# Changing a minibinder against a 4VR domain-containing protein

Tryptophan, the largest amino acid, appears twice in the helical site examined here, amid other hydrophobic side chains and several charged ones. The target is a 4-vinyl reductase (4VR) domain-containing protein from Candidatus Helarchaeota archaeon, and its partner is a 72-residue minibinder with three helices. Every structure and outcome below comes from computation, and none is measured in a laboratory.

Target sequence: MEIFTGELPFIELKREDMLKVKWSRSILPIIYGYIMPMIKEKWGTEKGIVKLKEFGHRVMEDLLLYWTPKGNTIKKILQDTYKTHFFIKLHKIKEFKKETPRKWLVYDDNCILCWEGVEETEIHYCIALGGAIEFLLNSLNQSGYKNIPKVVVNTIASKARGDKLCTHEIIEVI

Starting binder: FFDSTKEIILEIIPFFKQLIDLFRDDGMSKEELKKIVDTLYKKAKKEFKKDKNITKILDYIREYFFQTIEKN

Predicted starting complex, target first:
Amino acid sequence: MEIFTGELPFIELKREDMLKVKWSRSILPIIYGYIMPMIKEKWGTEKGIVKLKEFGHRVMEDLLLYWTPKGNTIKKILQDTYKTHFFIKLHKIKEFKKETPRKWLVYDDNCILCWEGVEETEIHYCIALGGAIEFLLNSLNQSGYKNIPKVVVNTIASKARGDKLCTHEIIEVI
Amino acid sequence: FFDSTKEIILEIIPFFKQLIDLFRDDGMSKEELKKIVDTLYKKAKKEFKKDKNITKILDYIREYFFQTIEKN
């Protein structure tokens, strides 16, 4: 067999190892922190932002193959998504009901990707999460969710860049 | 325990796959891709060097991507 066919190794995990399954909160920030310099070096700042969003799109596309979020509003969907795959309780979502196009701000004070002490860059570390949110919401819109418009998501603040919170701006596409 | 191992692998492999695919689709060579995988593996393994079960999982993941890169 020239390529693994999805066959998993025989690894016996103890209960204490299962508690360390949350190492994804430790190892993902570490690995992602090494990815950021490679992306910036390869593509530069502007194209690097595009590639980080594309990375987030691809990760969420894979997750959606075997998972669908609970909820039927942006707030409920993102709360479930953050809990299930980003391993955090989402801090706050603010909806701007009177703006045209419609707008939401997603505030995350415990971002899985923003590891304090990482190198500050011109690029917000959590752009990939913004990309994941963008792909998720647009996929749900395409699937017929009535309360989920087509959107663009911009990451406008991150703790890795010295901001108080990681912030993703969700804007309806008219 | 077996189901827990599957869950860990299923969470990590898609993440690394998308990273590798992103670089490959932009033209990185097999050797450059293997270097990226090995770099990330070494960093992660150093963090968990005292945990033999997690180290075995990391070893499996590295071998999986080395073989996947070589075949493509």

In the starting design, binder helix 1 lays Phe15 and Leu19 against target Phe55, while binder Asp25 and Asp26 form salt bridges with target Arg58 and Lys42. Helix 2 lies along target Ile31, Tyr34 and Met38, and helix 3 meets the target's N-terminal stretch. Each mutant is made from the best design so far and compared with it.

## E11M

Would one expect the E11M mutant to bind less well than the starting design?

Result: No, better binding is predicted. Binder Glu11, in helix 1, has no lasting contact, whereas methionine packs against target Trp23 and Phe87. A flexible, nonpolar chain probably suits these rings better than a carboxylate does. The binder also shifts, and its Asp51 gains a salt bridge with target Lys22. E11M is carried forward.

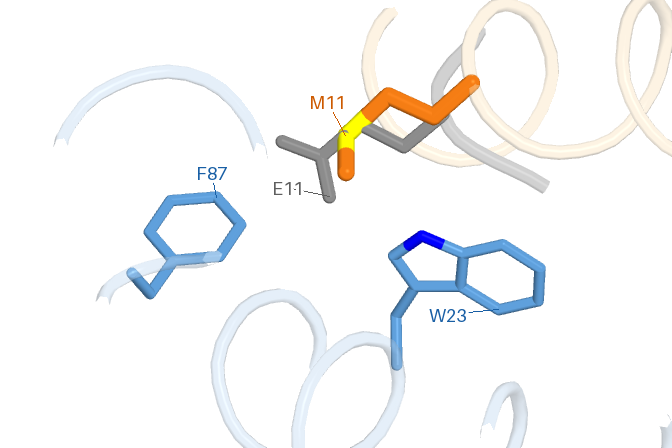
E11M, with the old side chain in gray, the new one in orange, and target Trp23 and Phe87 in blue. Only one of the repeated predictions is pictured each time, with dashes for its possible hydrogen bonds; a bond that most other predictions lack is treated as absent in the text.

## F15Y

After the F15Y change, does binding go down?

Result: Yes, predicted binding goes down. Binder Phe15, in helix 1, sits among target Leu28, Ile35 and Phe55. Tyrosine keeps Leu28 and reaches Val59 but loses the other two. Its hydroxyl is probably costly to bury in such oily surroundings. Phe15 stays.

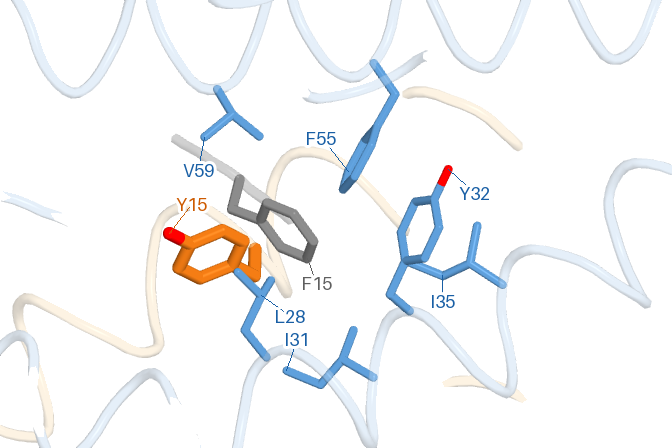
F15Y among target Leu28, Ile35, Phe55 and Val59.

## L19K + N53D

Is L19K + N53D a good or a bad idea for binding?

Result: A bad idea; predicted binding drops sharply. Beforehand, binder Leu19 in helix 1 rests on target Ile35 and Phe55, while binder Asn53 in helix 3 touches target Ile11 and hydrogen-bonds to the Glu12 backbone. The mutant cannot be placed reliably. Lysine may bring charge into a hydrophobic patch, and aspartate may lose the hydrogen bond, but their effects cannot be separated. Neither is kept.

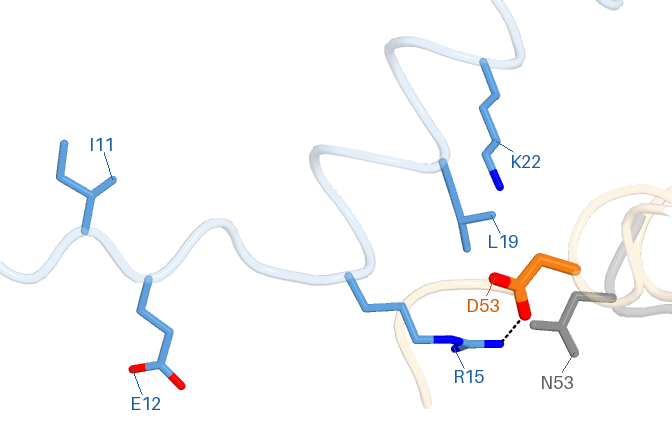
N53D near target Ile11, Glu12 and Arg15.

## Y60R

Is the Y60R mutant a stronger binder than the best design so far?

Result: No, it is predicted to be weaker. Binder Tyr60, in helix 3, lies against target Leu8 and Pro9 and hydrogen-bonds to the Glu7 backbone. Arginine only grazes target Phe10, and as the binder moves, several helix 1 contacts disappear. The ring seems to help seat this design, and Tyr60 stays.

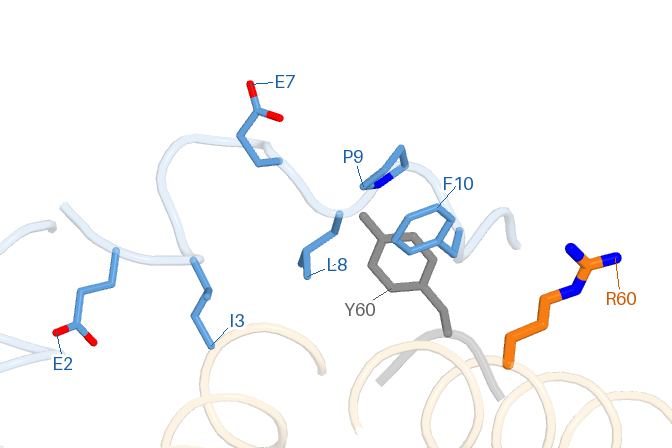
Y60R beside target Glu7, Leu8, Pro9 and Phe10.

## K6F + L40N

Would one expect K6F + L40N to bind less well than the best design so far?

Result: Yes, much weaker binding is expected. Binder Lys6 in helix 1 touches target Leu8, and binder Leu40 in helix 2 fits against target Tyr34, Ile35 and Met38. With both replaced, no dependable arrangement emerges. A polar asparagine in that nonpolar patch is a plausible cause, though K6F may contribute. Both changes are dropped.

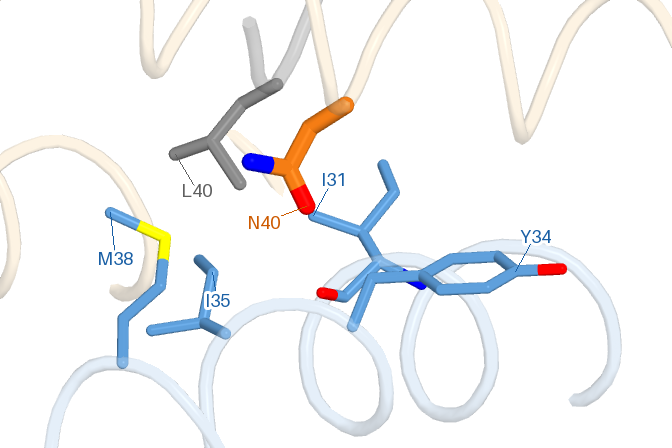
L40N with target Ile31, Tyr34, Ile35 and Met38.

## F15Y + Y64W

Does binding fall after F15Y + Y64W?

Result: Yes, it is predicted to fall. Binder Tyr15 contacts only target Val59, giving up the phenylalanine's packing with Leu28, Ile35 and Phe55. In helix 3, binder Trp64 settles on target Phe4, which Tyr64 only brushes. Since F15Y also loses alone, it may account for the decline. Neither change is kept.

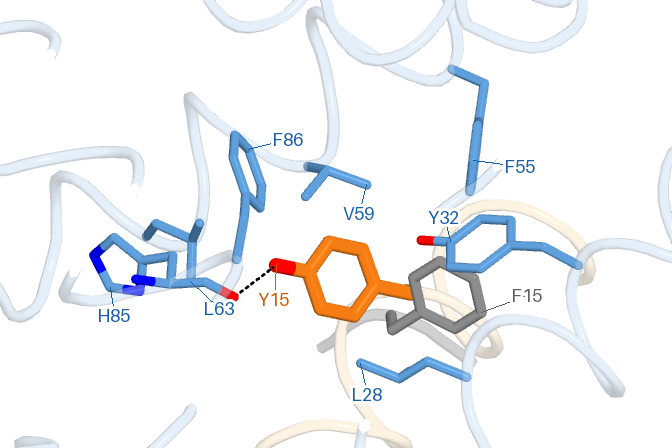
F15Y with target Leu28, Phe55, Val59 and Leu63.

## L40Y

Is L40Y good or bad for binding?

Result: Bad; modelled binding drops. Binder Leu40 packs against target Tyr34, Ile35 and Met38, but the tyrosine mutant's placement is too uncertain to show new contacts. A rigid ring with a polar tip may fit poorly where leucine sits. Leu40 stays.

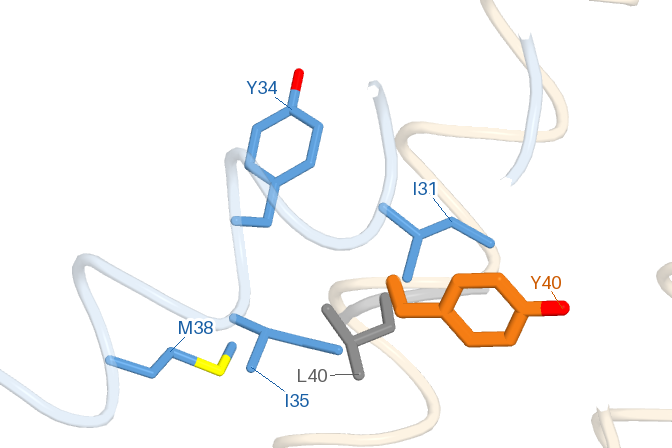
L40Y, laid onto the earlier design's pose, beside target Tyr34, Ile35 and Met38.

## F23D

Does F23D make a stronger binder than the best design so far?

Result: No, a far weaker one is predicted. Binder Phe23, late in helix 1, leans on target Met38, Lys42 and Trp43. With aspartate there, the complex has no trustworthy pose. Although an acid could in principle pair with the lysine, this spot appears to need a broad nonpolar surface. Phe23 stays.

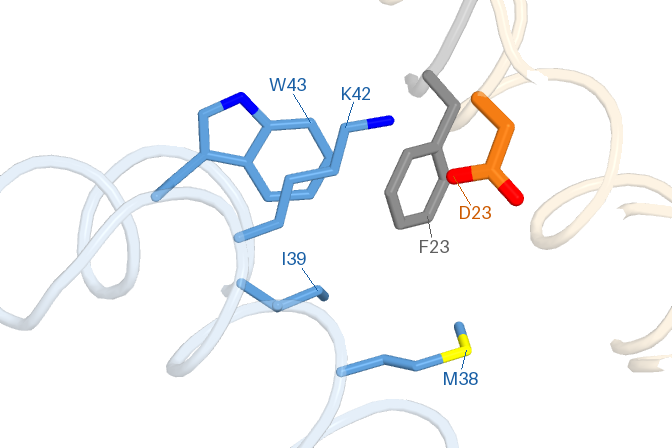
F23D with target Met38, Ile39, Lys42 and Trp43.

## E7Y + P14I

Should one anticipate weaker binding from E7Y + P14I?

Result: No, much better binding is predicted. Both changes lie in helix 1. Binder position 7 trades a salt bridge with target Lys20 for packing against Met18, Val21 and His85, plus a hydrogen bond to that histidine. Binder Ile14 rests on target Val59 and Asp62, where proline only skims Asp62. The binder repositions, bringing its Leu10 onto target Tyr66 and its Ile12 onto target Ile27.

Removing a proline may also steady the helix by restoring a backbone hydrogen-bond donor, but neither change can be credited alone. Both are carried forward with E11M.

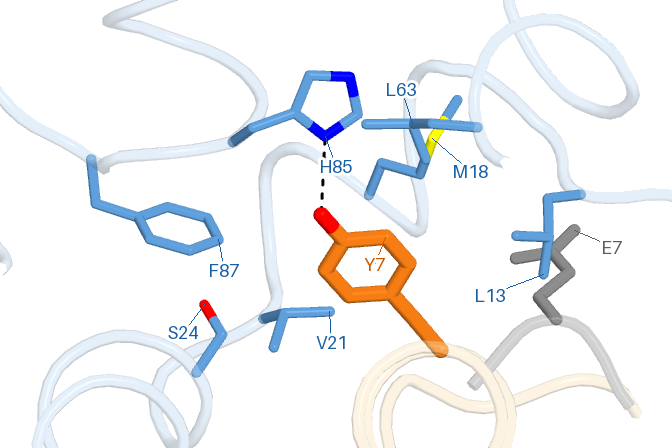
E7Y with target Met18, Val21 and His85.

## F2T + F65V

After F2T + F65V, does binding go down?

Result: No, predicted binding stays about level. Binder position 2, in the opening loop, makes no persistent contact with either side chain. In helix 3, binder Val65 loses the phenylalanine's contact with target Phe4, while a shift brings binder Ser4 against target Lys20. The lost contact seems minor or is offset. The pair is not adopted.

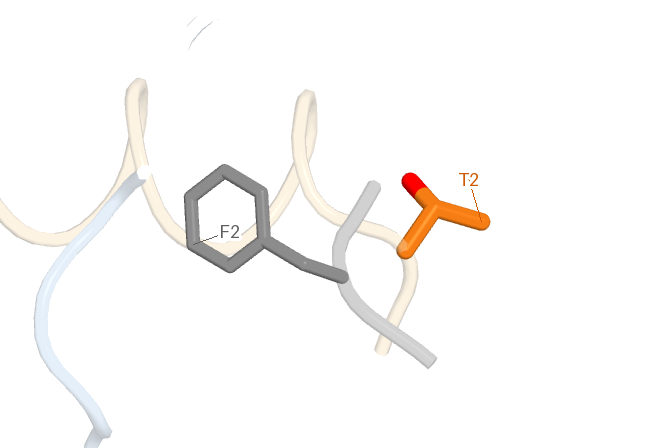
F2T, with the old binder laid onto the new pose and no target residue close enough to draw.

## F15I + D26L

Is F15I + D26L a good or a bad idea?

Result: A bad idea; computed affinity drops. Binder Phe15 contacts target Leu28, Ile31, Ile35, Phe55 and Val59, whereas isoleucine, in a shifted pose, reaches only Trp23. At the end of helix 1, binder Leu26 spreads over target Met38, Ile39, Lys42 and Trp43, but forfeits the aspartate's salt bridge to Lys42 and hydrogen bond to Trp43. Either loss could matter, and neither change is kept.

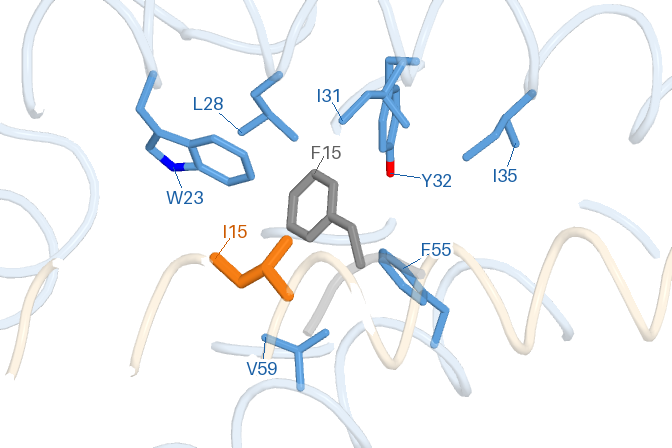
F15I among target Trp23, Leu28, Ile31, Ile35, Phe55 and Val59.

## Q18E

Is the Q18E mutant stronger than the best design so far?

Result: No, it is predicted to be roughly equivalent. In helix 1, binder Glu18 keeps the glutamine's packing against target Phe55, Arg58 and Val59. It gains a salt bridge to target Arg58, but the hydrogen bond to target Asp62 gives way to two neighboring negative charges. Attraction and repulsion plausibly cancel. Gln18 stays.

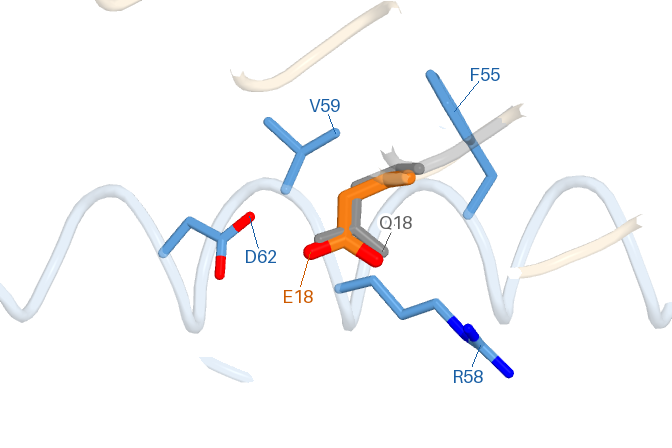
Q18E with target Phe55, Arg58, Val59 and Asp62.

## L19I

Would one expect the L19I mutant to bind less well?

Result: No, comparable binding is expected. Either side chain at binder position 19 lies against target Ile35 and Ile39, suggesting that this patch accepts different branching at the same size. Binder Met28 loses touch with target Lys42, and binder Glu47 loses its hydrogen bond to target Tyr34, at no evident cost. Leu19 stays.

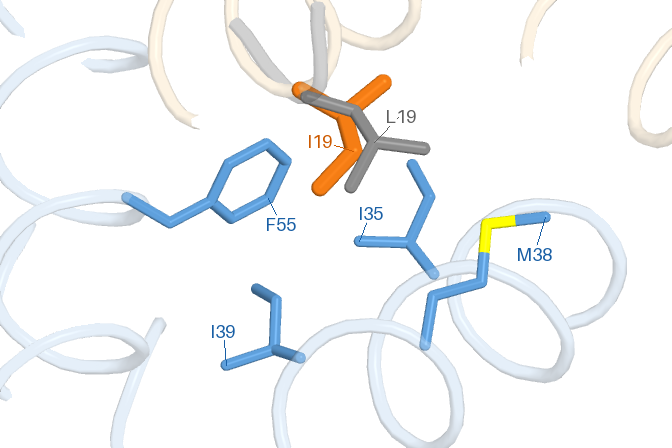
L19I with target Ile35, Met38, Ile39 and Phe55.

## L10I + F65W

Does binding decline after L10I + F65W?

Result: Yes, a decline is predicted. In helix 1, binder position 10 leaves target Tyr66 for Leu13 and Val21, while binder position 65 moves from target Phe4 to Met1. In the altered pose, binder Tyr7 loses both its packing and its hydrogen bond with target His85. That may explain the drop, though either change could be responsible. Both are discarded.

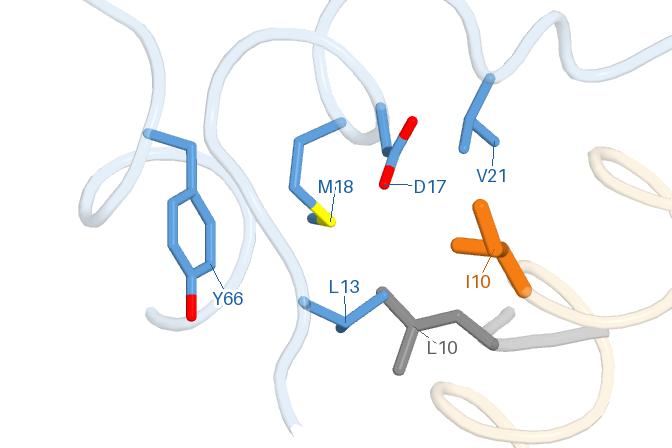
L10I with target Leu13, Val21 and Tyr66.

## A44L

Is A44L good or bad for binding?

Result: Good; predicted affinity rises. Binder Ala44, in helix 2, hardly reaches target Tyr34, whereas leucine packs against both Ile31 and Tyr34, probably filling space that a methyl group leaves open. The binder also resettles, and its Tyr7, Met11 and Phe15 all gain contact with target Trp23, so some of the benefit may be indirect. A44L is carried forward.

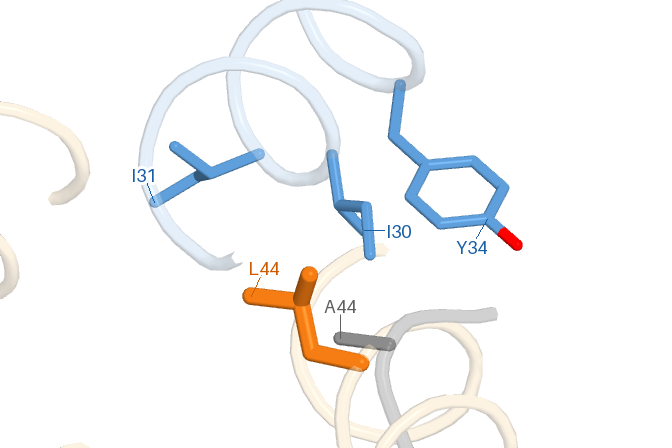
A44L with target Ile30, Ile31 and Tyr34.

## F15Y in the design carrying A44L

Does F15Y now give a stronger binder than the best design so far?

Result: No, a weaker one is predicted. Binder Tyr15 touches the same target residues as phenylalanine: Trp23, Leu28, Ile31, Ile35, Phe55 and Val59. Nearby, binder Phe16 loses target Ile31 as binder Ile12 gains it. The contacts alone do not explain the drop, but the cost of burying a hydroxyl would fit every F15Y mutant. Phe15 stays.

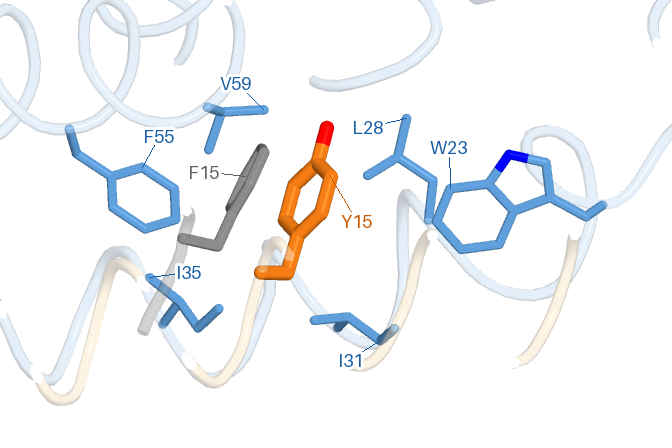
F15Y among target Trp23, Leu28, Ile31, Ile35, Phe55 and Val59.

## I14Y

After I14Y, does binding go down?

Result: Yes, predicted binding falls steeply. Binder Tyr14 keeps the isoleucine's contacts with target Val59 and Asp62, adding Met18 and a hydrogen bond to the Val59 backbone. However, the binder moves: its Tyr7 loses target Trp23 and the hydrogen bond to His85, and its Leu10 leaves target Tyr66. The larger ring probably gains local contacts at its neighbors' expense. Ile14 stays.

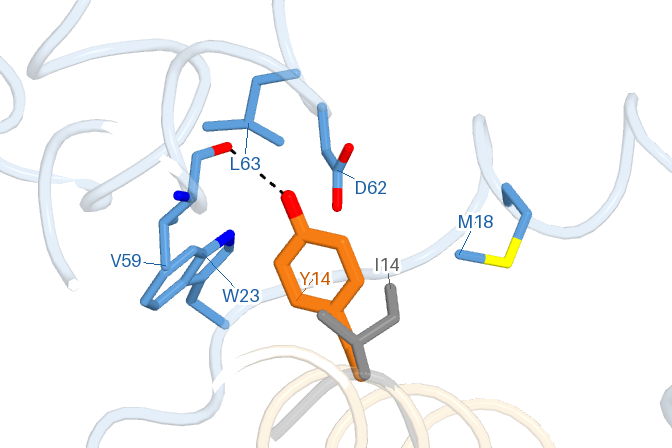
I14Y, with the old binder laid onto the new pose, near target Met18, Trp23, Val59 and Asp62.

## What this target wants from a binder

The best design overall carries E7Y + E11M + P14I + A44L and is predicted to bind far better than the starting design, with a confidently modelled interface.

Final binder: FFDSTKYIILMIIIFFKQLIDLFRDDGMSKEELKKIVDTLYKKLKKEFKKDKNITKILDYIREYFFQTIEKN

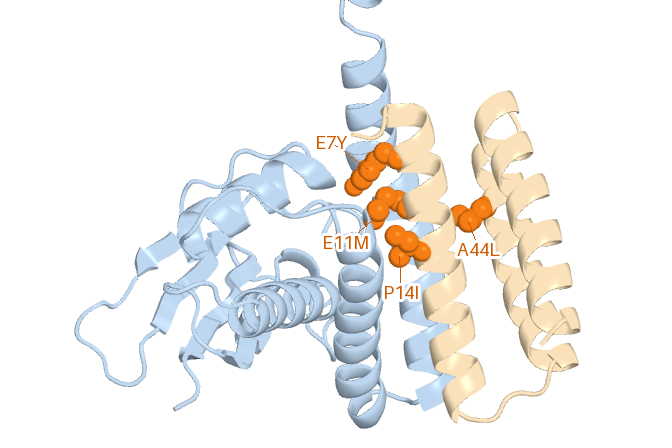
The final complex, with the target in pale blue, the binder in pale orange, and the side chains changed by E7Y + E11M + P14I + A44L as orange spheres.

The predictions favor a largely hydrophobic face on binder helix 1, centered on Phe15 in the pocket lined by target Trp23, Leu28, Ile35 and Phe55. Binder Met11 and Tyr7 join it around target Trp23, with the tyrosine also bonding to target His85. Medium aliphatic side chains suit binder positions 14 and 19: isoleucine at 14, whose gain is seen only together with Tyr7, and leucine or isoleucine at 19. Binder Phe23 extends this face toward target Trp43, while leucines at 40 and 44 in helix 2 cover target Ile31, Tyr34 and Ile35.

Along the edge, the favored design pairs binder Lys17, Asp25 and Asp26 with target Asp62, Arg58 and Lys42, although no mutant isolates these salt bridges. Binder position 18 accepts glutamine or glutamate.

The predictions argue against a hydroxyl at binder position 15, tyrosine's bulk at 14 or 40, aspartate at 23 and, in an earlier pose, arginine at 60. Lysine at 19, asparagine at 40 and isoleucine at 15 are also suspect, though each appears only in a paired change. Overall, they favor nonpolar side chains that fill the available space without displacing neighboring contacts.